Tuning a nanobody against 3-isopropylmalate dehydratase

The starting design is a 119-residue nanobody that lies with its CDR3 loop along the surface of its target, 3-isopropylmalate dehydratase from the Terrabacteria group, while its other loops and framework touch nearby. All structures and binding effects here are computed, not measured.

Target sequence: MILEGAAVVIRQDNIDTDVLYPGSYLNIADPEQMKPYLFEGLDPSLRDQLGRPTILVVGENFGTGSSREHVPHAMLAWGIRCVLGKSFARIFYRNCINLGLPAIVCPEAVDAAEPGVTVRIDTDTGTVHVGDATFQAVPLPSFMRDMLASGGLVDWARRRLAEAG

Starting nanobody: QVQLQESGGGLVQAGGSLRLSCAASGITISKNSVAWYRQTPGKQRERIAIITPDGKVDYVDSVKGRFTISRDDAKNTMYLQMNSLIPEDTAVYYCNLMRGEGYESDEFWGRGTQVTVSS

In the binder's CDR3, Y103 rests against target residues including V105 and V138, and E104 and D106 form salt bridges with target R90. Binder S105 hydrogen-bonds to target N61 and S87 and pairs its backbone with F88 and R90. Binder S33, R47, I50 and M98 gather around target N14, while binder Y37, E107 and W109 meet target G65.

Does S105T together with E107L raise binding? It doesn't; predicted binding drops sharply. Threonine adds a methyl group to the serine, and leucine replaces a glutamate that hydrogen-bonded to the backbone of target G65. The mutant cannot be placed reliably on the target, so neither substitution can be singled out. The starting design remains the parent, the design each new mutant is built from and compared with.

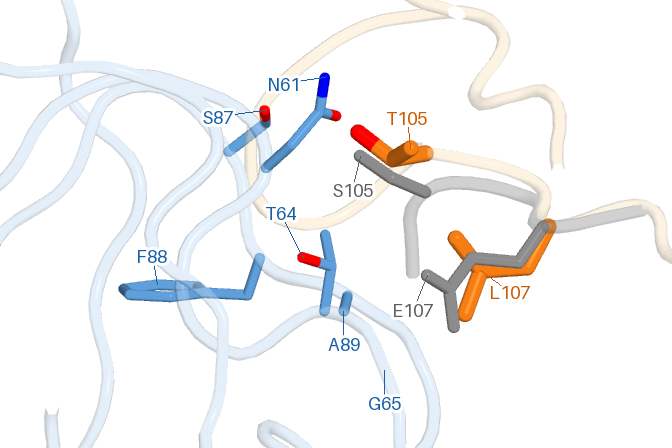
S105T and E107L laid onto the parent's pose near target N61, T64 and G65, with old side chains gray, new ones orange and target residues blue. These views use one predicted model apiece and draw its polar contacts as dashes; the description keeps to bonds found in a majority of the models.

Does the M98H mutant bind more tightly than the parent? No, it is predicted to bind far more weakly. This CDR3 methionine nestles against target N14 and T64. A rigid, more polar histidine may fit that space poorly, though there is no dependable pose to check.

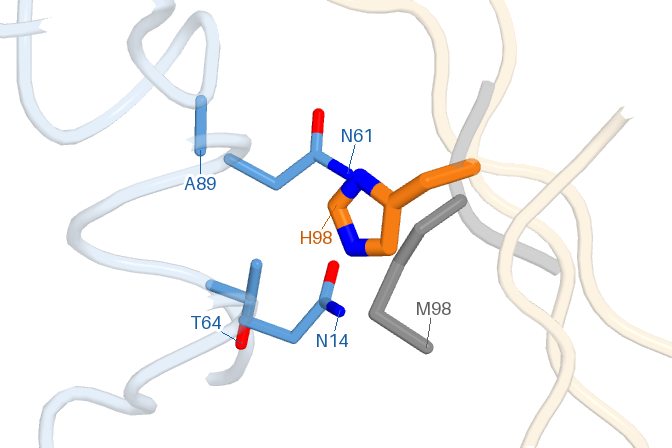
M98H beside target N14 and T64.

True or false: G100K with S105T weakens the binder? False, the prediction is stronger binding. In CDR3, G100 only grazed the target, whereas lysine reaches target E60 and forms a salt bridge. T105 keeps the backbone pairing and the hydrogen bond to target N61, gives up the one to S87, and now packs against N61. The backbone bond between binder G102 and target F88 passes to binder Y103, and binder S33 loses its bond to target N14. The new charge pair is a plausible source of the gain, but the substitutions came together. Both carry forward in the new parent.

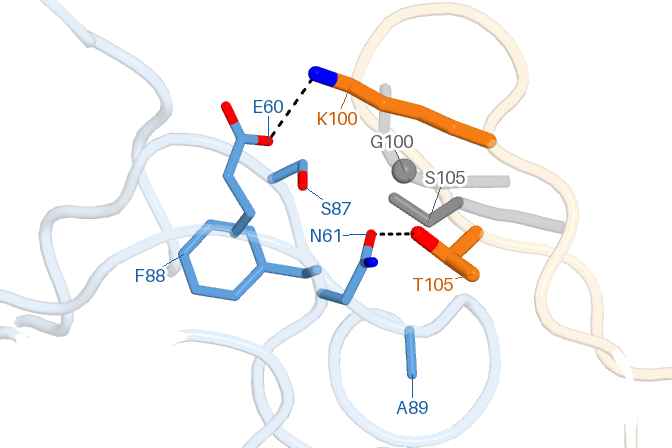
G100K and S105T with target E60, N61 and S87.

In short, what is the expected effect of T105I? It should diminish binding. Isoleucine keeps the backbone pairing and adds packing against target F88 and A89, but it has no hydroxyl, and the hydrogen bond to target N61 goes. That bond appears to be worth more than the added nonpolar contact.

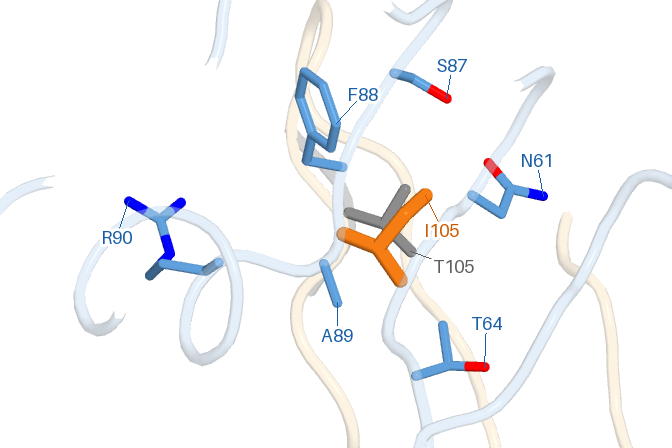
T105I among target N61, F88 and A89.

What happens when the binder carries E107T? Predicted binding stays about level. The shorter threonine loses the hydrogen bond to target G65 and only brushes T64. Elsewhere, target D16 gains a hydrogen bond from binder Y37 and loses its salt bridge with binder R47. Either the glutamate's contacts matter little or other shifts offset their loss. The parent keeps E107.

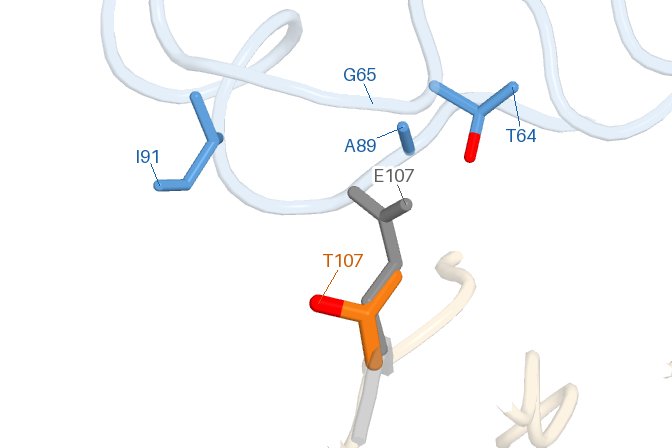
E107T next to target T64 and G65.

What's the verdict on K100R? Indifferent, with no real change predicted. Arginine preserves the salt bridge to target E60 and adds contact with S87. A long, positive side chain of either kind seems to serve, and lysine stays.

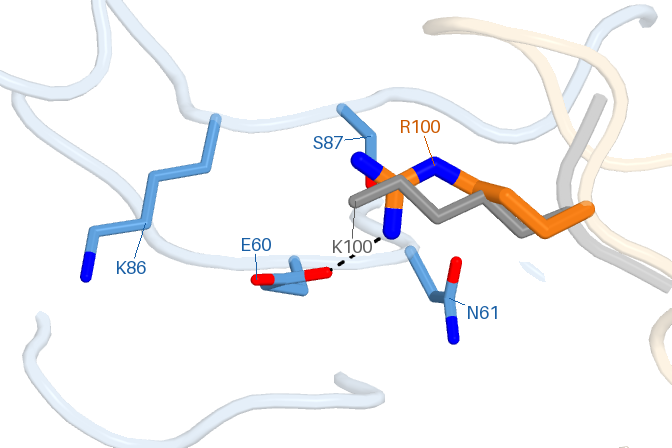
K100R with target E60 and S87.

Does Y103L raise binding? No, it lowers the computed binding. Leucine still touches target V105 and V138, but the backbone hydrogen bond with target F88 disappears. The broad, flat tyrosine ring may suit this nonpolar patch better than a smaller, branched side chain.

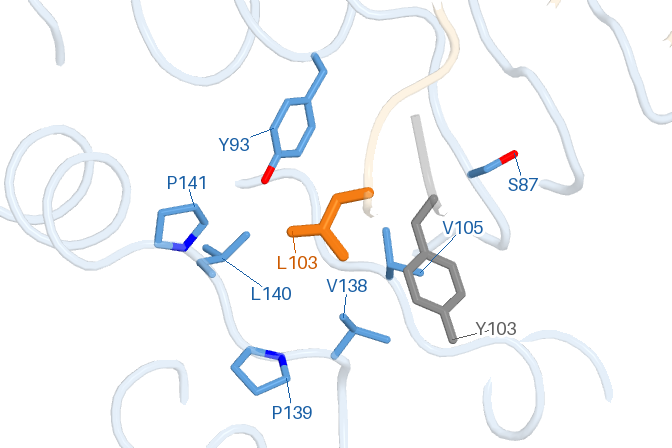
Y103L near target Y93, V105 and V138.

Does a mutant with D58S and Y103N hold the target more tightly? No, modelled binding is weaker. In CDR2, D58 only skimmed target Q12, and serine finds no lasting contact. N103 retains both the backbone bond to target F88 and the contacts with V105 and V138. Losing the ring may therefore be costly even when that bond survives, although D58S could contribute.

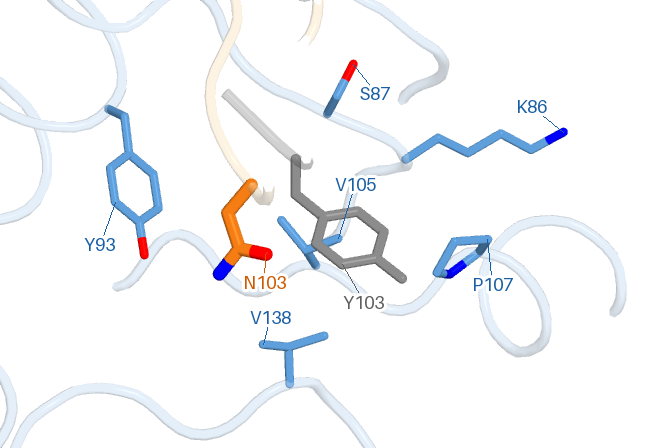
Y103N near target Y93, V105 and V138.

True or false: I50K with T105K makes a weaker binder? True, and the predicted loss is large. In CDR2, I50 lay against target N14, while T105 hydrogen-bonded to target N61. Long, charged lysines could disrupt either site, but no trustworthy pose emerges to show which.

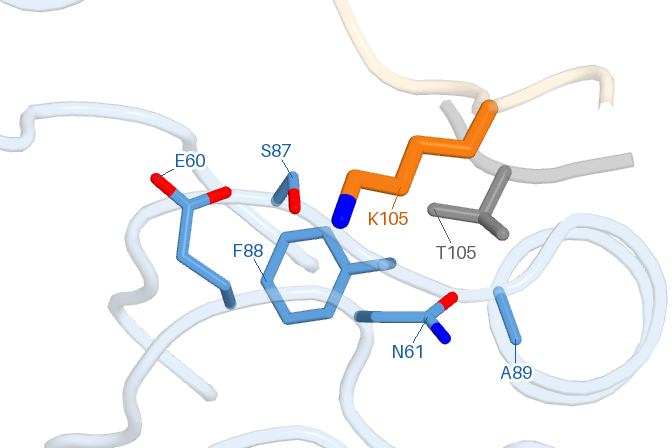
T105K with target E60, N61 and F88.

What should we expect from D58N with D106T? Binding is expected to diminish greatly, and the mutant has no convincing placement. Binder D58 was a marginal contact, whereas D106 paired with target R90. Neutral threonine cannot make that salt bridge, so it is the likelier culprit, though it is not tested alone.

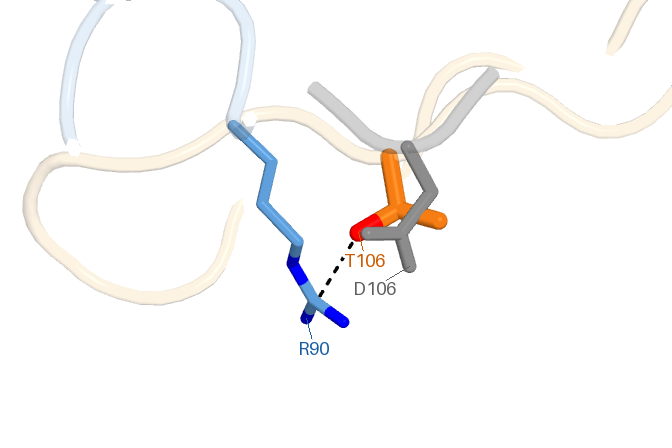
D106T beside target R90.

What happens with Y103M and D106Q together? Predicted binding deteriorates badly, leaving the pose uncertain. Methionine removes the ring that lay on target V105 and V138, and glutamine removes the negative charge facing target R90. Either loss could matter.

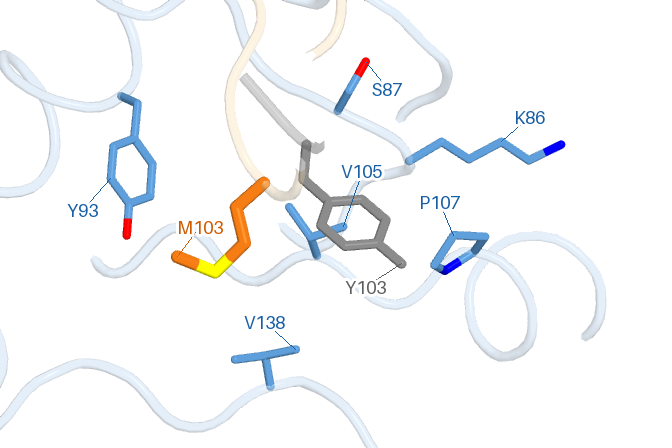
Y103M near target Y93, V105 and V138.

What's the verdict on I50V with D106N? Unfavorable, with far weaker binding predicted and no reliable pose. Valine trims the side chain touching target N14, and asparagine keeps aspartate's shape without its charge. Each mutant lacking D106 has fared very poorly, which suggests its salt bridge to target R90 is important, although each carried another substitution.

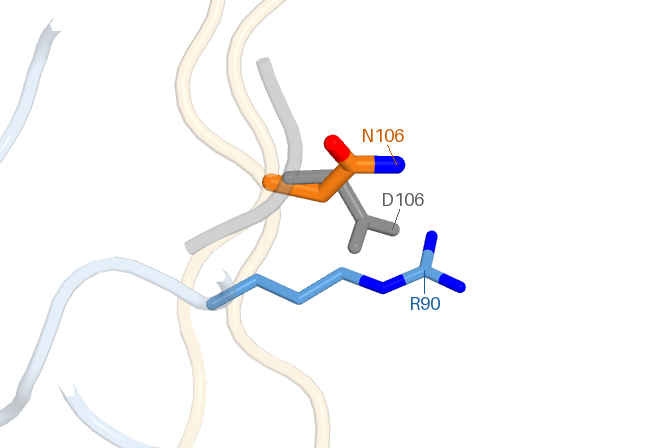
D106N beside target R90.

Does E104L raise binding? It does, by prediction. The CDR3 glutamate formed a salt bridge with target R90 and touched Y93; leucine packs against both. Arginine has a nonpolar stem beneath its charged tip, and covering that surface and the tyrosine may pay better than a charge pair, especially with binder D106 still providing one. This mutant becomes the parent.

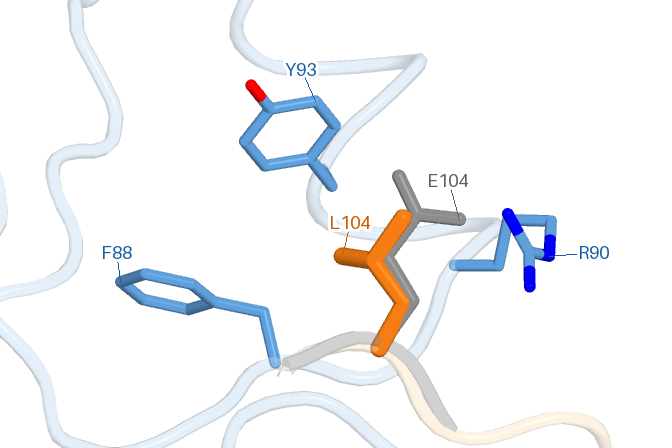
E104L with target F88, R90 and Y93.

Does the S33V mutant bind more tightly than this parent? Yes, it is predicted to. The CDR1 serine hardly reached target N14 in the parent, and valine now sits against it. Binder K100 also gains contact with target S87, while binder R47 loses its salt bridge to target D16. Better filling of the space beside N14 probably explains the gain, and S33V joins the parent.

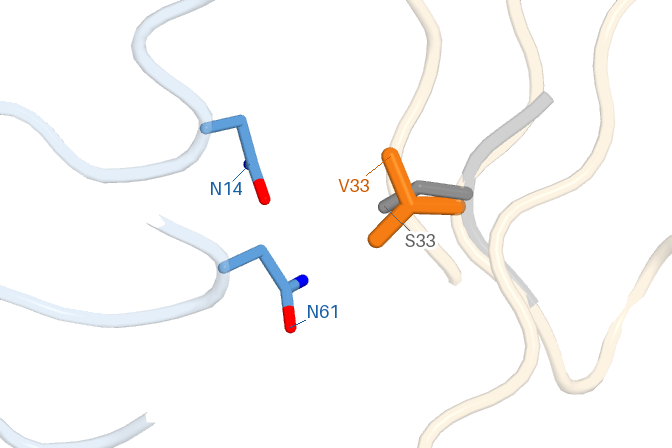
S33V near target N14 and N61.

True or false: T105E weakens the binder? True, modelled binding becomes much weaker. Glutamate keeps the backbone pairing but trades the hydrogen bond to target N61 for one to S87, and it brings a negative charge close to target E60. The pose shifts, with binder V33 and Y37 losing their packing against target N14 and G65, respectively. Repulsion likely compounds the loss of the N61 bond.

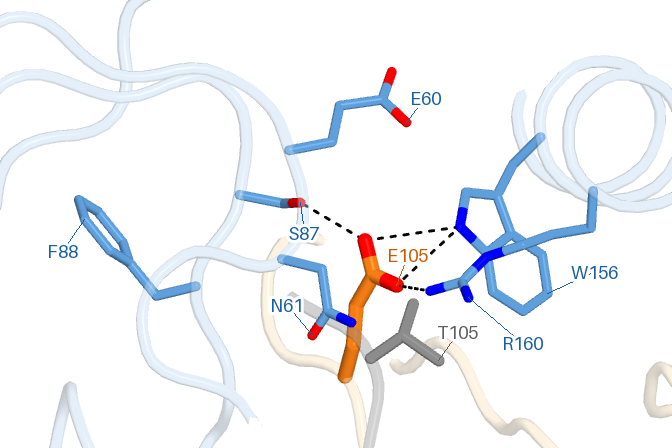
T105E near target E60, N61 and S87, with the parent laid onto the mutant's pose.

What is the expected effect of D58E with K100R? Essentially none. E58 makes no consistent contact where aspartate grazed target Q12, and arginine reproduces lysine's contacts with target E60 and S87. The interface changes little, and the parent stands.

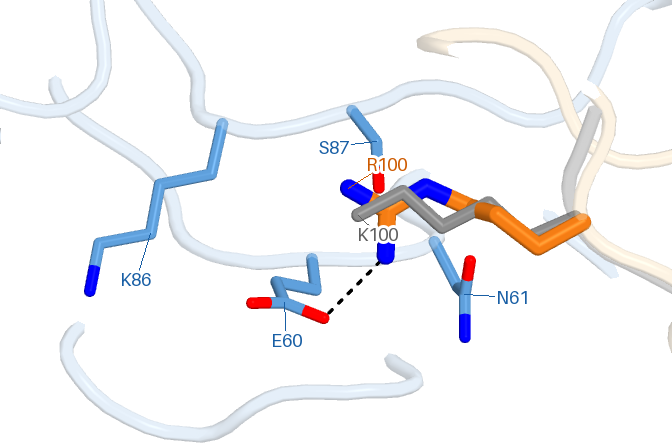
K100R alongside target E60, K86 and S87.

What happens when the binder carries Y103M and T105V? Binding is predicted to deteriorate. Methionine keeps tyrosine's contacts and also touches target Y93, but lacks the ring. Valine matches threonine's shape and keeps the backbone pairing, but loses the hydrogen bond to target N61. Both losses echo earlier mutants, and their shares cannot be separated.

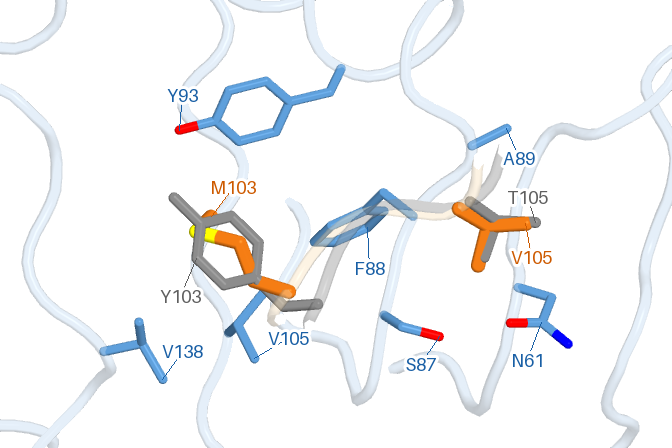
Y103M and T105V among target N61, F88, Y93, V105 and V138.

The best design overall carries S33V, G100K, E104L and S105T. It is predicted to bind far better than the start, and its interface is modelled with confidence.

Final nanobody: QVQLQESGGGLVQAGGSLRLSCAASGITISKNVVAWYRQTPGKQRERIAIITPDGKVDYVDSVKGRFTISRDDAKNTMYLQMNSLIPEDTAVYYCNLMRKEGYLTDEFWGRGTQVTVSS

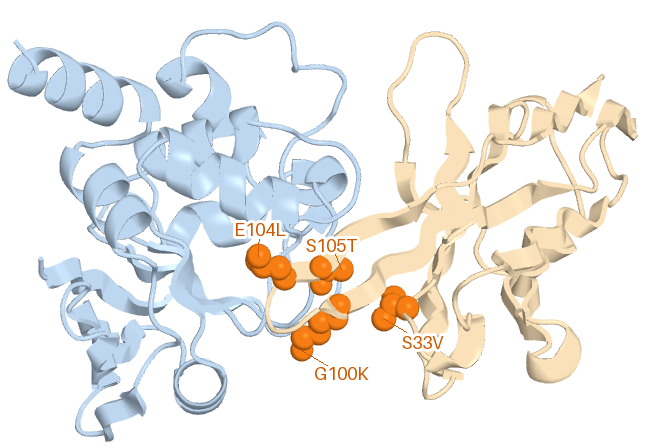
The whole final complex, with the target pale blue, the binder pale orange and side chains that differ from the start as orange spheres.

Against this target, the predictions favor a CDR3 that pairs its backbone with target F88 and R90 and matches each side chain to its surroundings. That means lysine or arginine at binder position 100 for target E60, tyrosine at 103 over target V105 and V138, and nonpolar leucine at 104 against target R90 and Y93. Binder position 105 does best with a small, hydroxyl-bearing residue that bonds to target N61, and 106 apparently needs its negative charge for target R90. Around target N14 and T64, the predictions favor nonpolar packing from binder V33 and M98, and perhaps I50.

Binder position 107 tolerates threonine, and 58 appears to offer little. The changes to avoid are histidine at 98, losing the ring at 103, nonpolar or charged side chains at 105 and, judging from paired substitutions, neutralizing 106.